Scientist: The target is the bacterial toxin Y4kP. Its site spans helices, strands and loops, and the binder is an 87-residue minibinder.

Target: MIEWTEQATRQLDQAHDYITLSNCEEVAARITLQIVTSVQQLAVYPMSGRAGRVPGTRELIISNTPFIVAYAIEKTDIVVLAVYHGAQHWPEGF

Starting binder: SFLEKALKVLEENGIDAELTLSAEGLPVLAIWVASYDPEEENEIFKFQMYAFLLFIEDGEVVVKLDGEFDDFSKKFLEKLFEAVESQ

Computed backbone of the complex, before any changes:
Amino acid sequence: MIEWTEQATRQLDQAHDYITLSNCEEVAARITLQIVTSVQQLAVYPMSGRAGRVPGTRELIISNTPFIVAYAIEKTDIVVLAVYHGAQHWPEGF
Amino acid sequence: SFLEKALKVLEENGIDAELTLSAEGLPVLAIWVASYDPEEENEIFKFQMYAFLLFIEDGEVVVKLDGEFDDFSKKFLEKLFEAVESQ
Repeated sequence: MIEWTEQATRQLDQAHDYITLSNCEEVAARITLQIVTSVQQLAVYPMSGRAGRVPGTRELIISNTPFIVAYAIEKTDIVVLAVYHGAQHWPEGF
Repeated sequence: SFLEKALKVLEENGIDAELTLSAEGLPVLAIWVASYDPEEENEIFKFQMYAFLLFIEDGEVVVKLDGEFDDFSKKFLEKLFEAVESQ
């Protein structure tokens, strides 16, 4: 099962808004859908993200975009922790 | 195996990769690369990242990319396969 924290949901919305303002709604919708779709693939490939900068987390690279999704594996569940632009450093600690 | 040879090539070239397992326990090679194209007019796409999953299916190497193969990703894979075959 894949769960999204409130923070991750807000960050996805923020990414959508950013892309809409800097580009257009169609591009924002496409990238947002790609993020969600890529996250869904974690059910099949839970280890497809690289080891995260924060211990105990992993980072899913969203192909053809600059976006990264931070997540954790809790037993058989995937918990999506954050969505952010890969050109910015992940803050030390969350 | 092909996945182990590919991992060695990637590590020798400083490319971030990991040999891991699918949810069903099958070997998967995950590869993470980035590109920067200053000529790309769309600012959002100047910096792009790619996550490749390589695995063996029916004796053949399969490449999965959740996204579209573009010039960068195609060239990257061509170079990787050439390097592995030349070992």

Colleague: Every structure and outcome here is a model's prediction, with nothing measured at the bench. Each mutant is made from, and compared with, the best design so far, which we call the template.

Scientist: Binder Ala23, in a loop, touches target Val44 and Pro46 and shares a backbone hydrogen bond with Val44. What does Ala23Met do?

Colleague: It scores below the template. Methionine still touches target Val44 but loses Pro46 and the hydrogen bond, perhaps because its bulk displaces the loop.

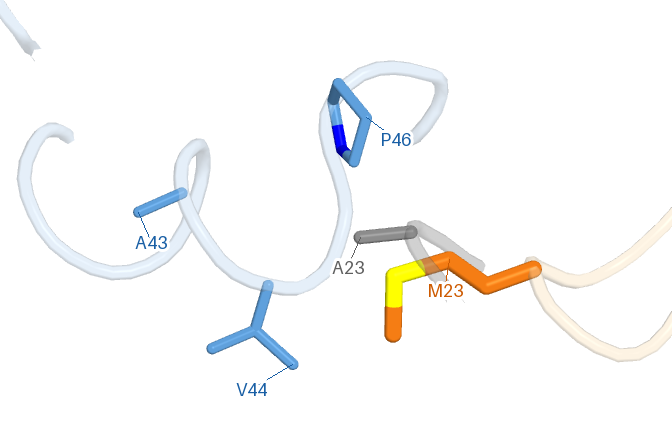
Ala23Met beside target Ala43, Val44 and Pro46, with the old side chain gray, the new one orange and target residues blue. These views use one predicted model apiece and draw its polar contacts as dashes; the text counts only contacts that most of the models share.

Scientist: And Asp70Gln? This loop aspartate only grazes target Asn64.

Colleague: The mutant ranks far lower, and the model cannot place it confidently. That faint contact doesn't explain so large a drop.

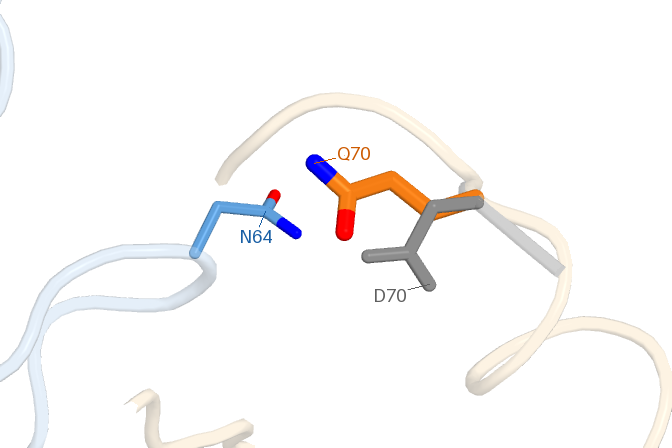
Asp70Gln beside target Asn64.

Scientist: Take the strand edits Thr20Val, Trp32Tyr and Glu60Lys together. Thr20 touches target Met47, and Glu60 has no stable contact. Trp32 hydrogen-bonds to the backbone of target Ser48 and lies against Ser48, Gly49, Arg50 and Ile61.

Colleague: By the model, this mutant is far less likely to bind. It has no reliable placement, and no single edit can be blamed.

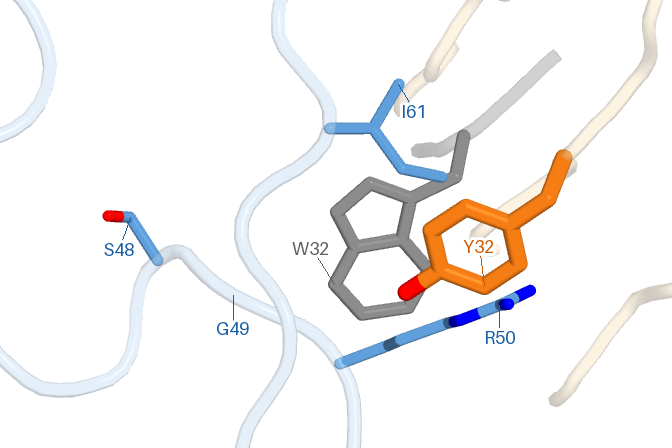
Trp32Tyr with target Ser48, Gly49, Arg50 and Ile61.

Scientist: What about Ile44Leu, in a loop resting on target Ile19, Asn23 and Pro66?

Colleague: It scores far above the template and replaces it. Leucine keeps those partners, while binder Phe45 loses target Val27 and binder Phe47 loses target Ala87. The contacts don't explain the gain. Leucine branches farther from the backbone than isoleucine, which may let the loop sit more comfortably.

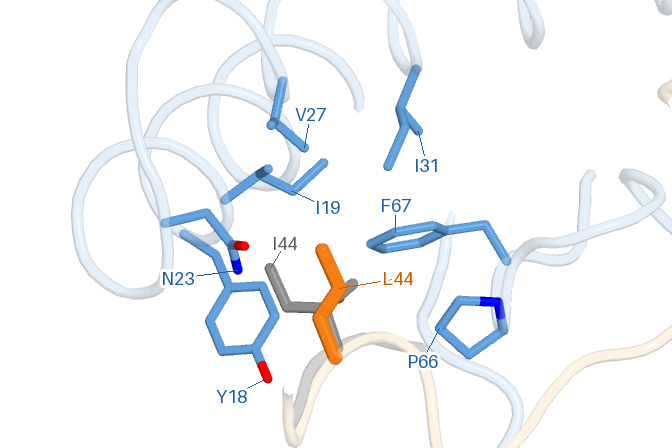
Ile44Leu among target residues including Ile19, Asn23 and Pro66.

Scientist: How does Ala23Leu fare, at the alanine touching target Val44 and Pro46?

Colleague: Predicted binding is much weaker. Leucine touches both but, like methionine, loses the backbone hydrogen bond. That close approach probably needs a small side chain.

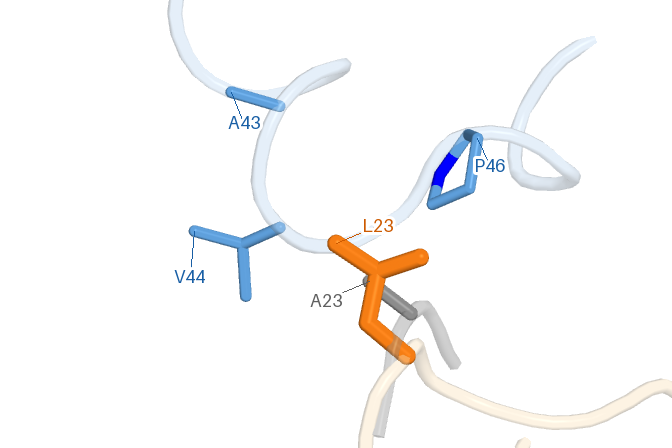
Ala23Leu beside target Ala43, Val44 and Pro46.

Scientist: Binder Ala30, on the second strand, just brushes target Ser48. What happens with Ala30Phe?

Colleague: It ranks far lower. The ring finds no lasting contact. Binder Asp66 gains a backbone hydrogen bond to target Ser63, but binder Thr20 and Ser22 leave target Met47 and Tyr45, and binder Ala23 loses its backbone bond. The ring may wedge that edge of the interface open.

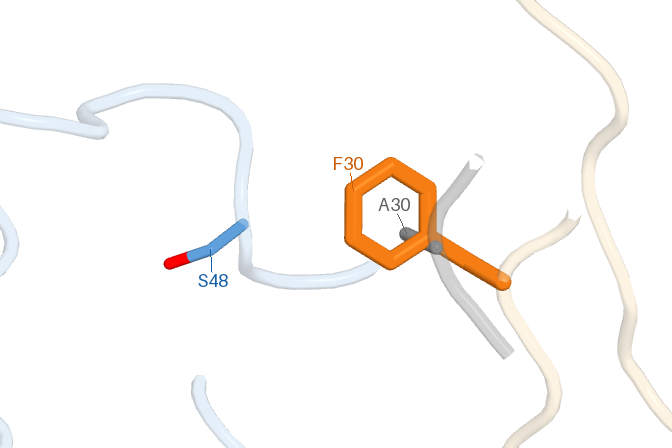
Ala30Phe beside target Ser48.

Scientist: Consider Trp32Glu, Phe45His and Lys79Met. Trp32 bonds to target Ser48 and touches Gly49, Arg50 and Ile61. Loop residue Phe45 touches target Ile31, and helical Lys79 has no regular partner.

Colleague: Together they are predicted to be very harmful, leaving no trustworthy binding arrangement. Replacing two large aromatics with more polar residues plausibly costs hydrophobic packing, though the effects can't be separated.

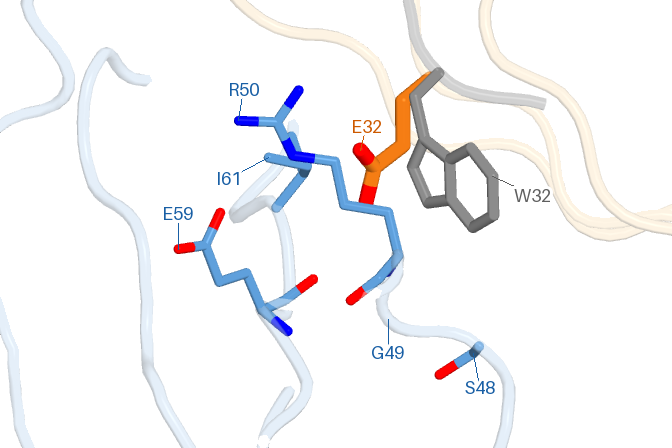
Trp32Glu, with the mutant laid onto the template's pose, near target Ser48, Gly49, Arg50 and Ile61.

Scientist: What of Val9Met, Asn13Tyr and Gln48His? The first two sit in the first helix without steady target contacts, while Gln48, on the third strand, touches target Asn64.

Colleague: This mutant scores far below the template. Histidine reaches target Asn64, Thr65 and Pro66, binder Lys64 picks up target Gln41, and the helix positions remain unengaged. The contacts don't account for the loss, and more contact need not mean a better design.

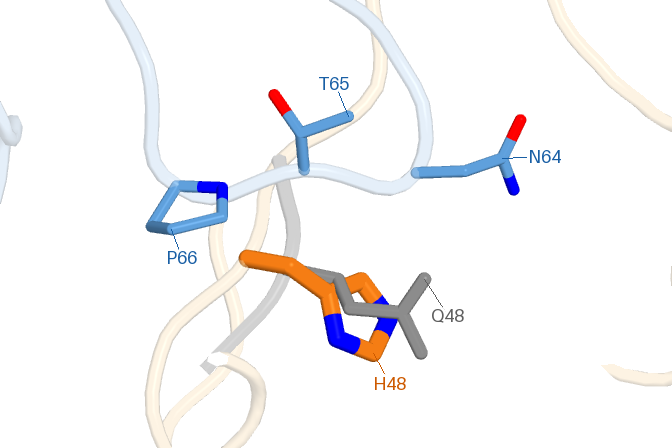
Gln48His with target Asn64, Thr65 and Pro66.

Scientist: Binder Asp66, in a loop, skims target Gln34, Ser38, Gln41 and Ser63. What does Asp66Asn do?

Colleague: It ranks higher and becomes the template. Asparagine rests against target Ser38, makes a backbone hydrogen bond to Gln34, and bonds to the Ile61 and Ser63 backbones and the Ser63 side chain. Its amide can donate hydrogen bonds to backbone carbonyls, which a charged aspartate cannot, and that probably explains the gain.

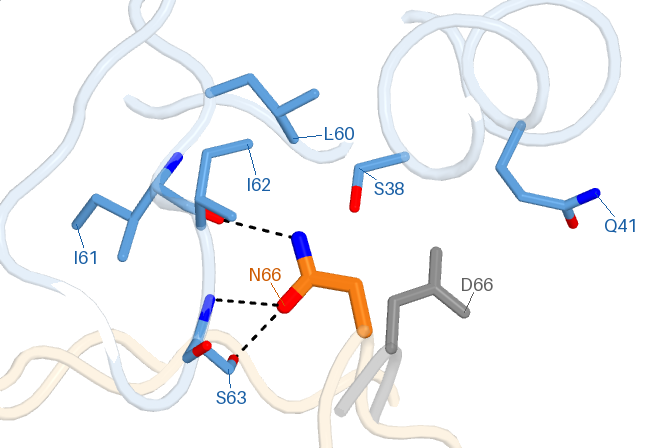
Asp66Asn among target residues including Ser38, Ile61 and Ser63.

Scientist: And Tyr50Gln, where the strand tyrosine lightly touches target Ile61, Ser63 and Asn64?

Colleague: Predicted binding is weaker. Glutamine makes the same faint contacts, so the cause may lie within the binder, where tyrosine could better support the strand.

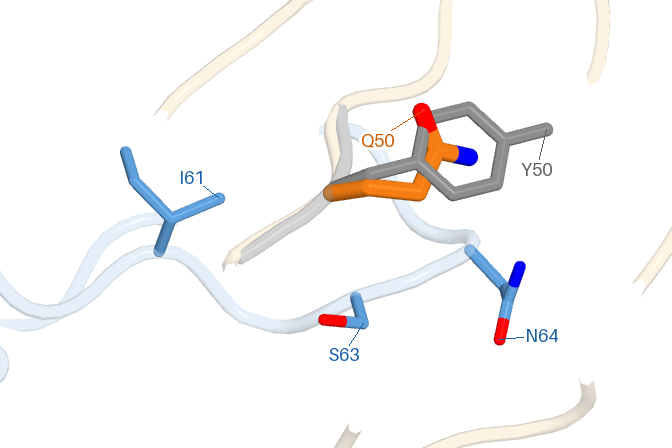
Tyr50Gln near target Ile61, Ser63 and Asn64.

Scientist: Binder Glu18, on the first strand, forms a salt bridge with target Arg58. How about Glu18Asn?

Colleague: It is predicted to be harmless, ranking about level, and the template stays. Asparagine has no stable contact, which suggests this bridge contributes little.

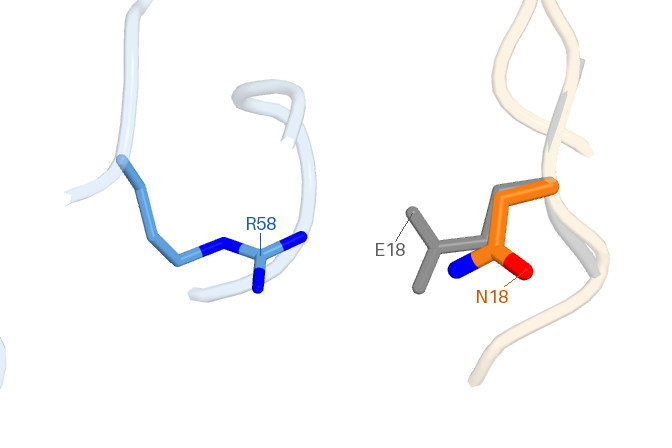
Glu18Asn beside target Arg58.

Scientist: Binder Asp70 now hydrogen-bonds to target Asn64. What comes of Asp70Glu?

Colleague: It scores far lower. Yet the bond survives, binder Phe47 regains target Ala87, and binder Tyr50 settles against target Asn64, so the contacts offer no explanation. Glutamate and glutamine are both a carbon longer than aspartate and both fare badly, hinting that length matters here.

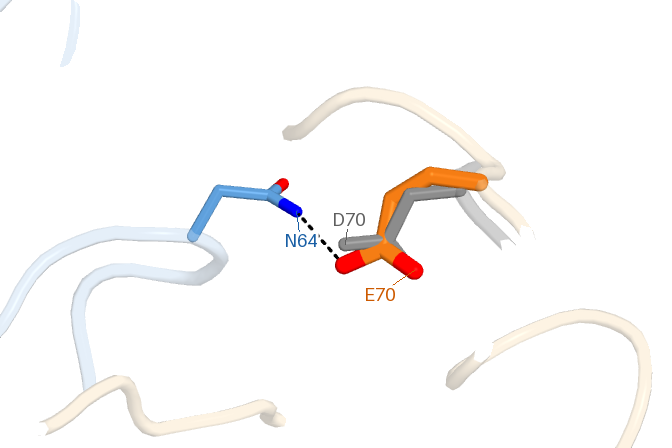
Asp70Glu beside target Asn64.

Scientist: What about Met49Ser? This third-strand methionine nestles against target Ile61, Pro66, Phe67 and Ile68, and its backbone pairs with Asn64 and Thr65.

Colleague: The model finds it less likely to bind. Serine keeps the bond to target Asn64 and touches Trp90, but loses the rest. Binder Phe45 yields target Ile31 to binder Leu44, and binder Phe47 leaves target Pro66. Serine seems too small and polar for this hydrophobic pocket.

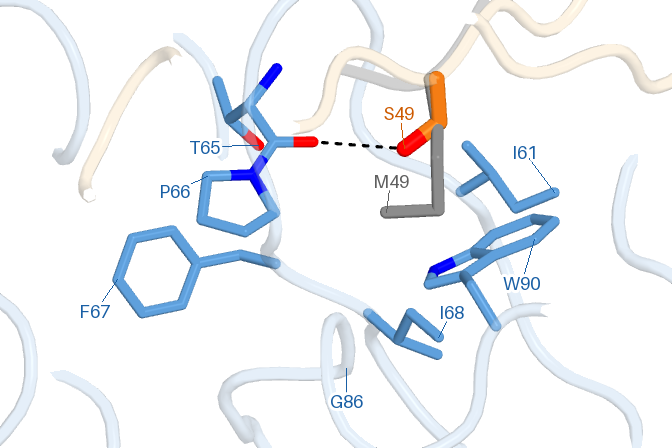
Met49Ser among target residues including Ile61, Pro66, Ile68 and Trp90.

Scientist: And Trp32His alone, at the tryptophan that bonds to target Ser48 and covers Gly49, Arg50 and Ile61?

Colleague: That ranks lower. Histidine keeps the hydrogen bond and touches target Arg50, Ile61 and Trp90, but no longer Gly49. Tryptophan's broad ring probably matters beyond its hydrogen bond.

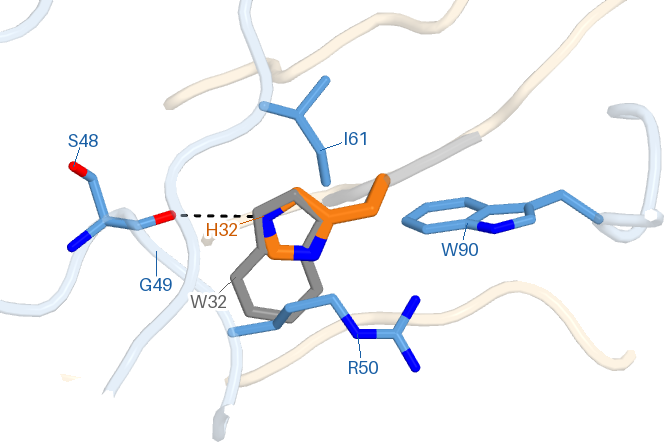
Trp32His with target Ser48, Gly49, Arg50, Ile61 and Trp90.

Scientist: Suppose Ala34Gly, Met49Leu and Leu65Met come together, all on strands. Ala34 lacks a steady contact, Met49 occupies the pocket by target Ile61 and Pro66, and Leu65 touches target Ser63.

Colleague: The mutant scores about the same and isn't carried forward. Gly34 gains a backbone hydrogen bond with target Pro91. Leu49 keeps the backbone pairing and trades target Phe67 for Trp90, while Met65 still touches target Ser63. The edits may each be neutral, or they may cancel.

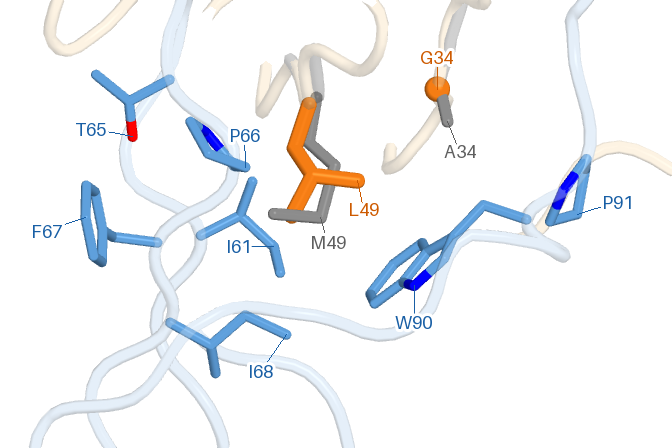
Met49Leu and Ala34Gly with target residues including Ile61, Pro66, Trp90 and Pro91.

Scientist: Binder Asp16, in a loop, makes a salt bridge with target Arg50. What does Asp16Thr do?

Colleague: It is predicted to be harmful. Neutral threonine finds no lasting partner, so this charge pair appears to matter more than the one at binder Glu18.

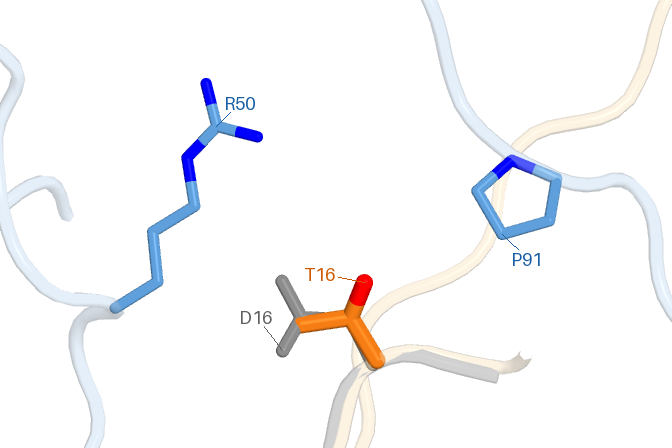
Asp16Thr near target Arg50 and Pro91.

Scientist: How about the strand edits Met49Leu, Ala51Ser and Lys64Leu? Met49 sits in its pocket, Ala51 touches target Ile61 and makes a backbone bond to Ser63, and Lys64 lies against target Gln41 and Tyr45.

Colleague: Predicted binding is stronger, and all three enter the template. Leu49 again swaps target Phe67 for Trp90, Ser51 keeps alanine's contacts, and Leu64 touches only target Tyr45. Leucine may suit that aromatic ring better than charged lysine does, but no edit can be credited alone.

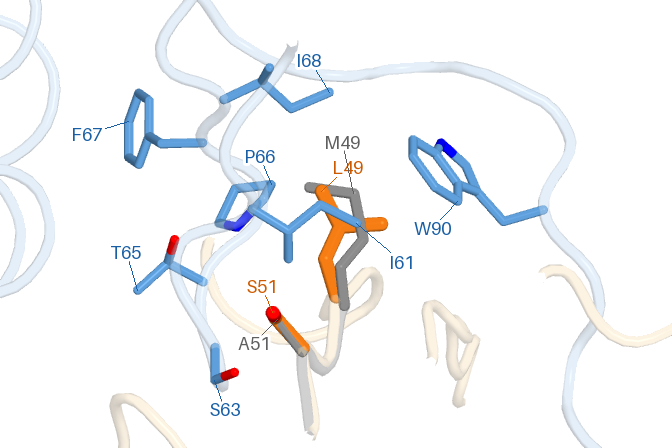
Met49Leu and Ala51Ser with target residues including Ile61, Ser63, Pro66 and Trp90.

Scientist: Binder Leu49 now touches target Ile61, Pro66, Ile68 and Trp90. What happens with Leu49Phe?

Colleague: It scores far below the template. Phenylalanine keeps the backbone bonds and most partners, exchanging target Trp90 for Gly86. Its rigid ring may fit the pocket less well than leucine or methionine, though the contacts change little.

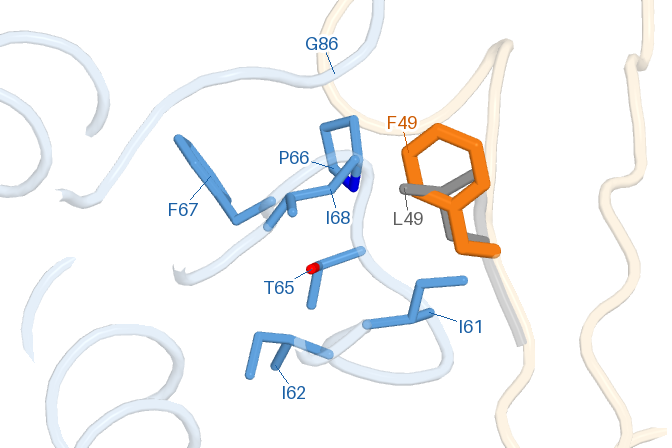
Leu49Phe among target residues including Ile61, Pro66, Ile68 and Gly86.

Scientist: And Asn66Ser? The asparagine currently hydrogen-bonds with target Gln34, Ser38, Ile61 and Ser63.

Colleague: That mutant is much less likely to bind, by the model. Only the backbone bond to target Gln34 remains, and binder Asp70 loses its bond to target Asn64. Serine is probably too short to span the network.

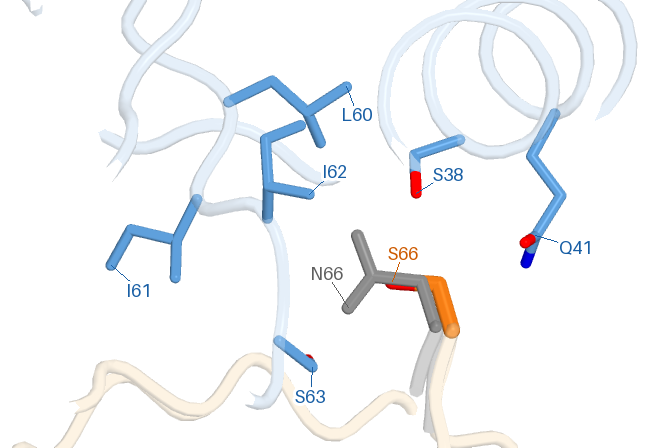
Asn66Ser among target residues including Ser38, Ile61 and Ser63.

Scientist: Which design comes out best overall?

Colleague: The one carrying Ile44Leu, Met49Leu, Ala51Ser, Lys64Leu and Asp66Asn. It ranks far higher than the start, and its interface is confidently predicted.

Final binder: SFLEKALKVLEENGIDAELTLSAEGLPVLAIWVASYDPEEENELFKFQLYSFLLFIEDGEVVVLLNGEFDDFSKKFLEKLFEAVESQ

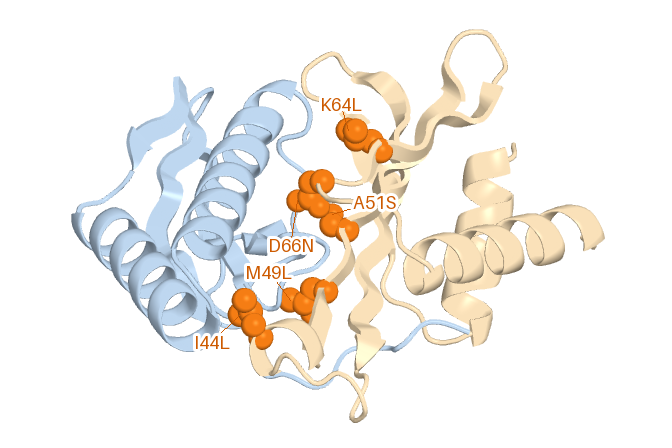
The final complex, with the target pale blue, the binder pale orange and side chains that differ from the start as orange spheres.

Scientist: So what does this target want from a binder?

Colleague: The predictions favor hydrophobic side chains of particular shapes. Binder position 44 prefers leucine to isoleucine against target Ile19 and Pro66. Position 49 takes leucine or methionine in the pocket lined by target Ile61, Pro66 and Ile68, with its backbone paired to Asn64 and Thr65. Position 32 does best with tryptophan across target Gly49, Arg50 and Ile61.

Among polar residues, they favor binder Asn66 bonding to target Ser38, Ile61 and Ser63, binder Asp70 beside target Asn64, and binder Asp16 opposite target Arg50. Binder Glu18 looks dispensable. The final model also gathers both binder helices around target Phe94, though no mutant isolates that contribution.

The predictions argue against bulk at binder Ala23 and Ala30, serine or phenylalanine at 49, glutamine at 50, aspartate or serine at 66, and longer side chains at 70.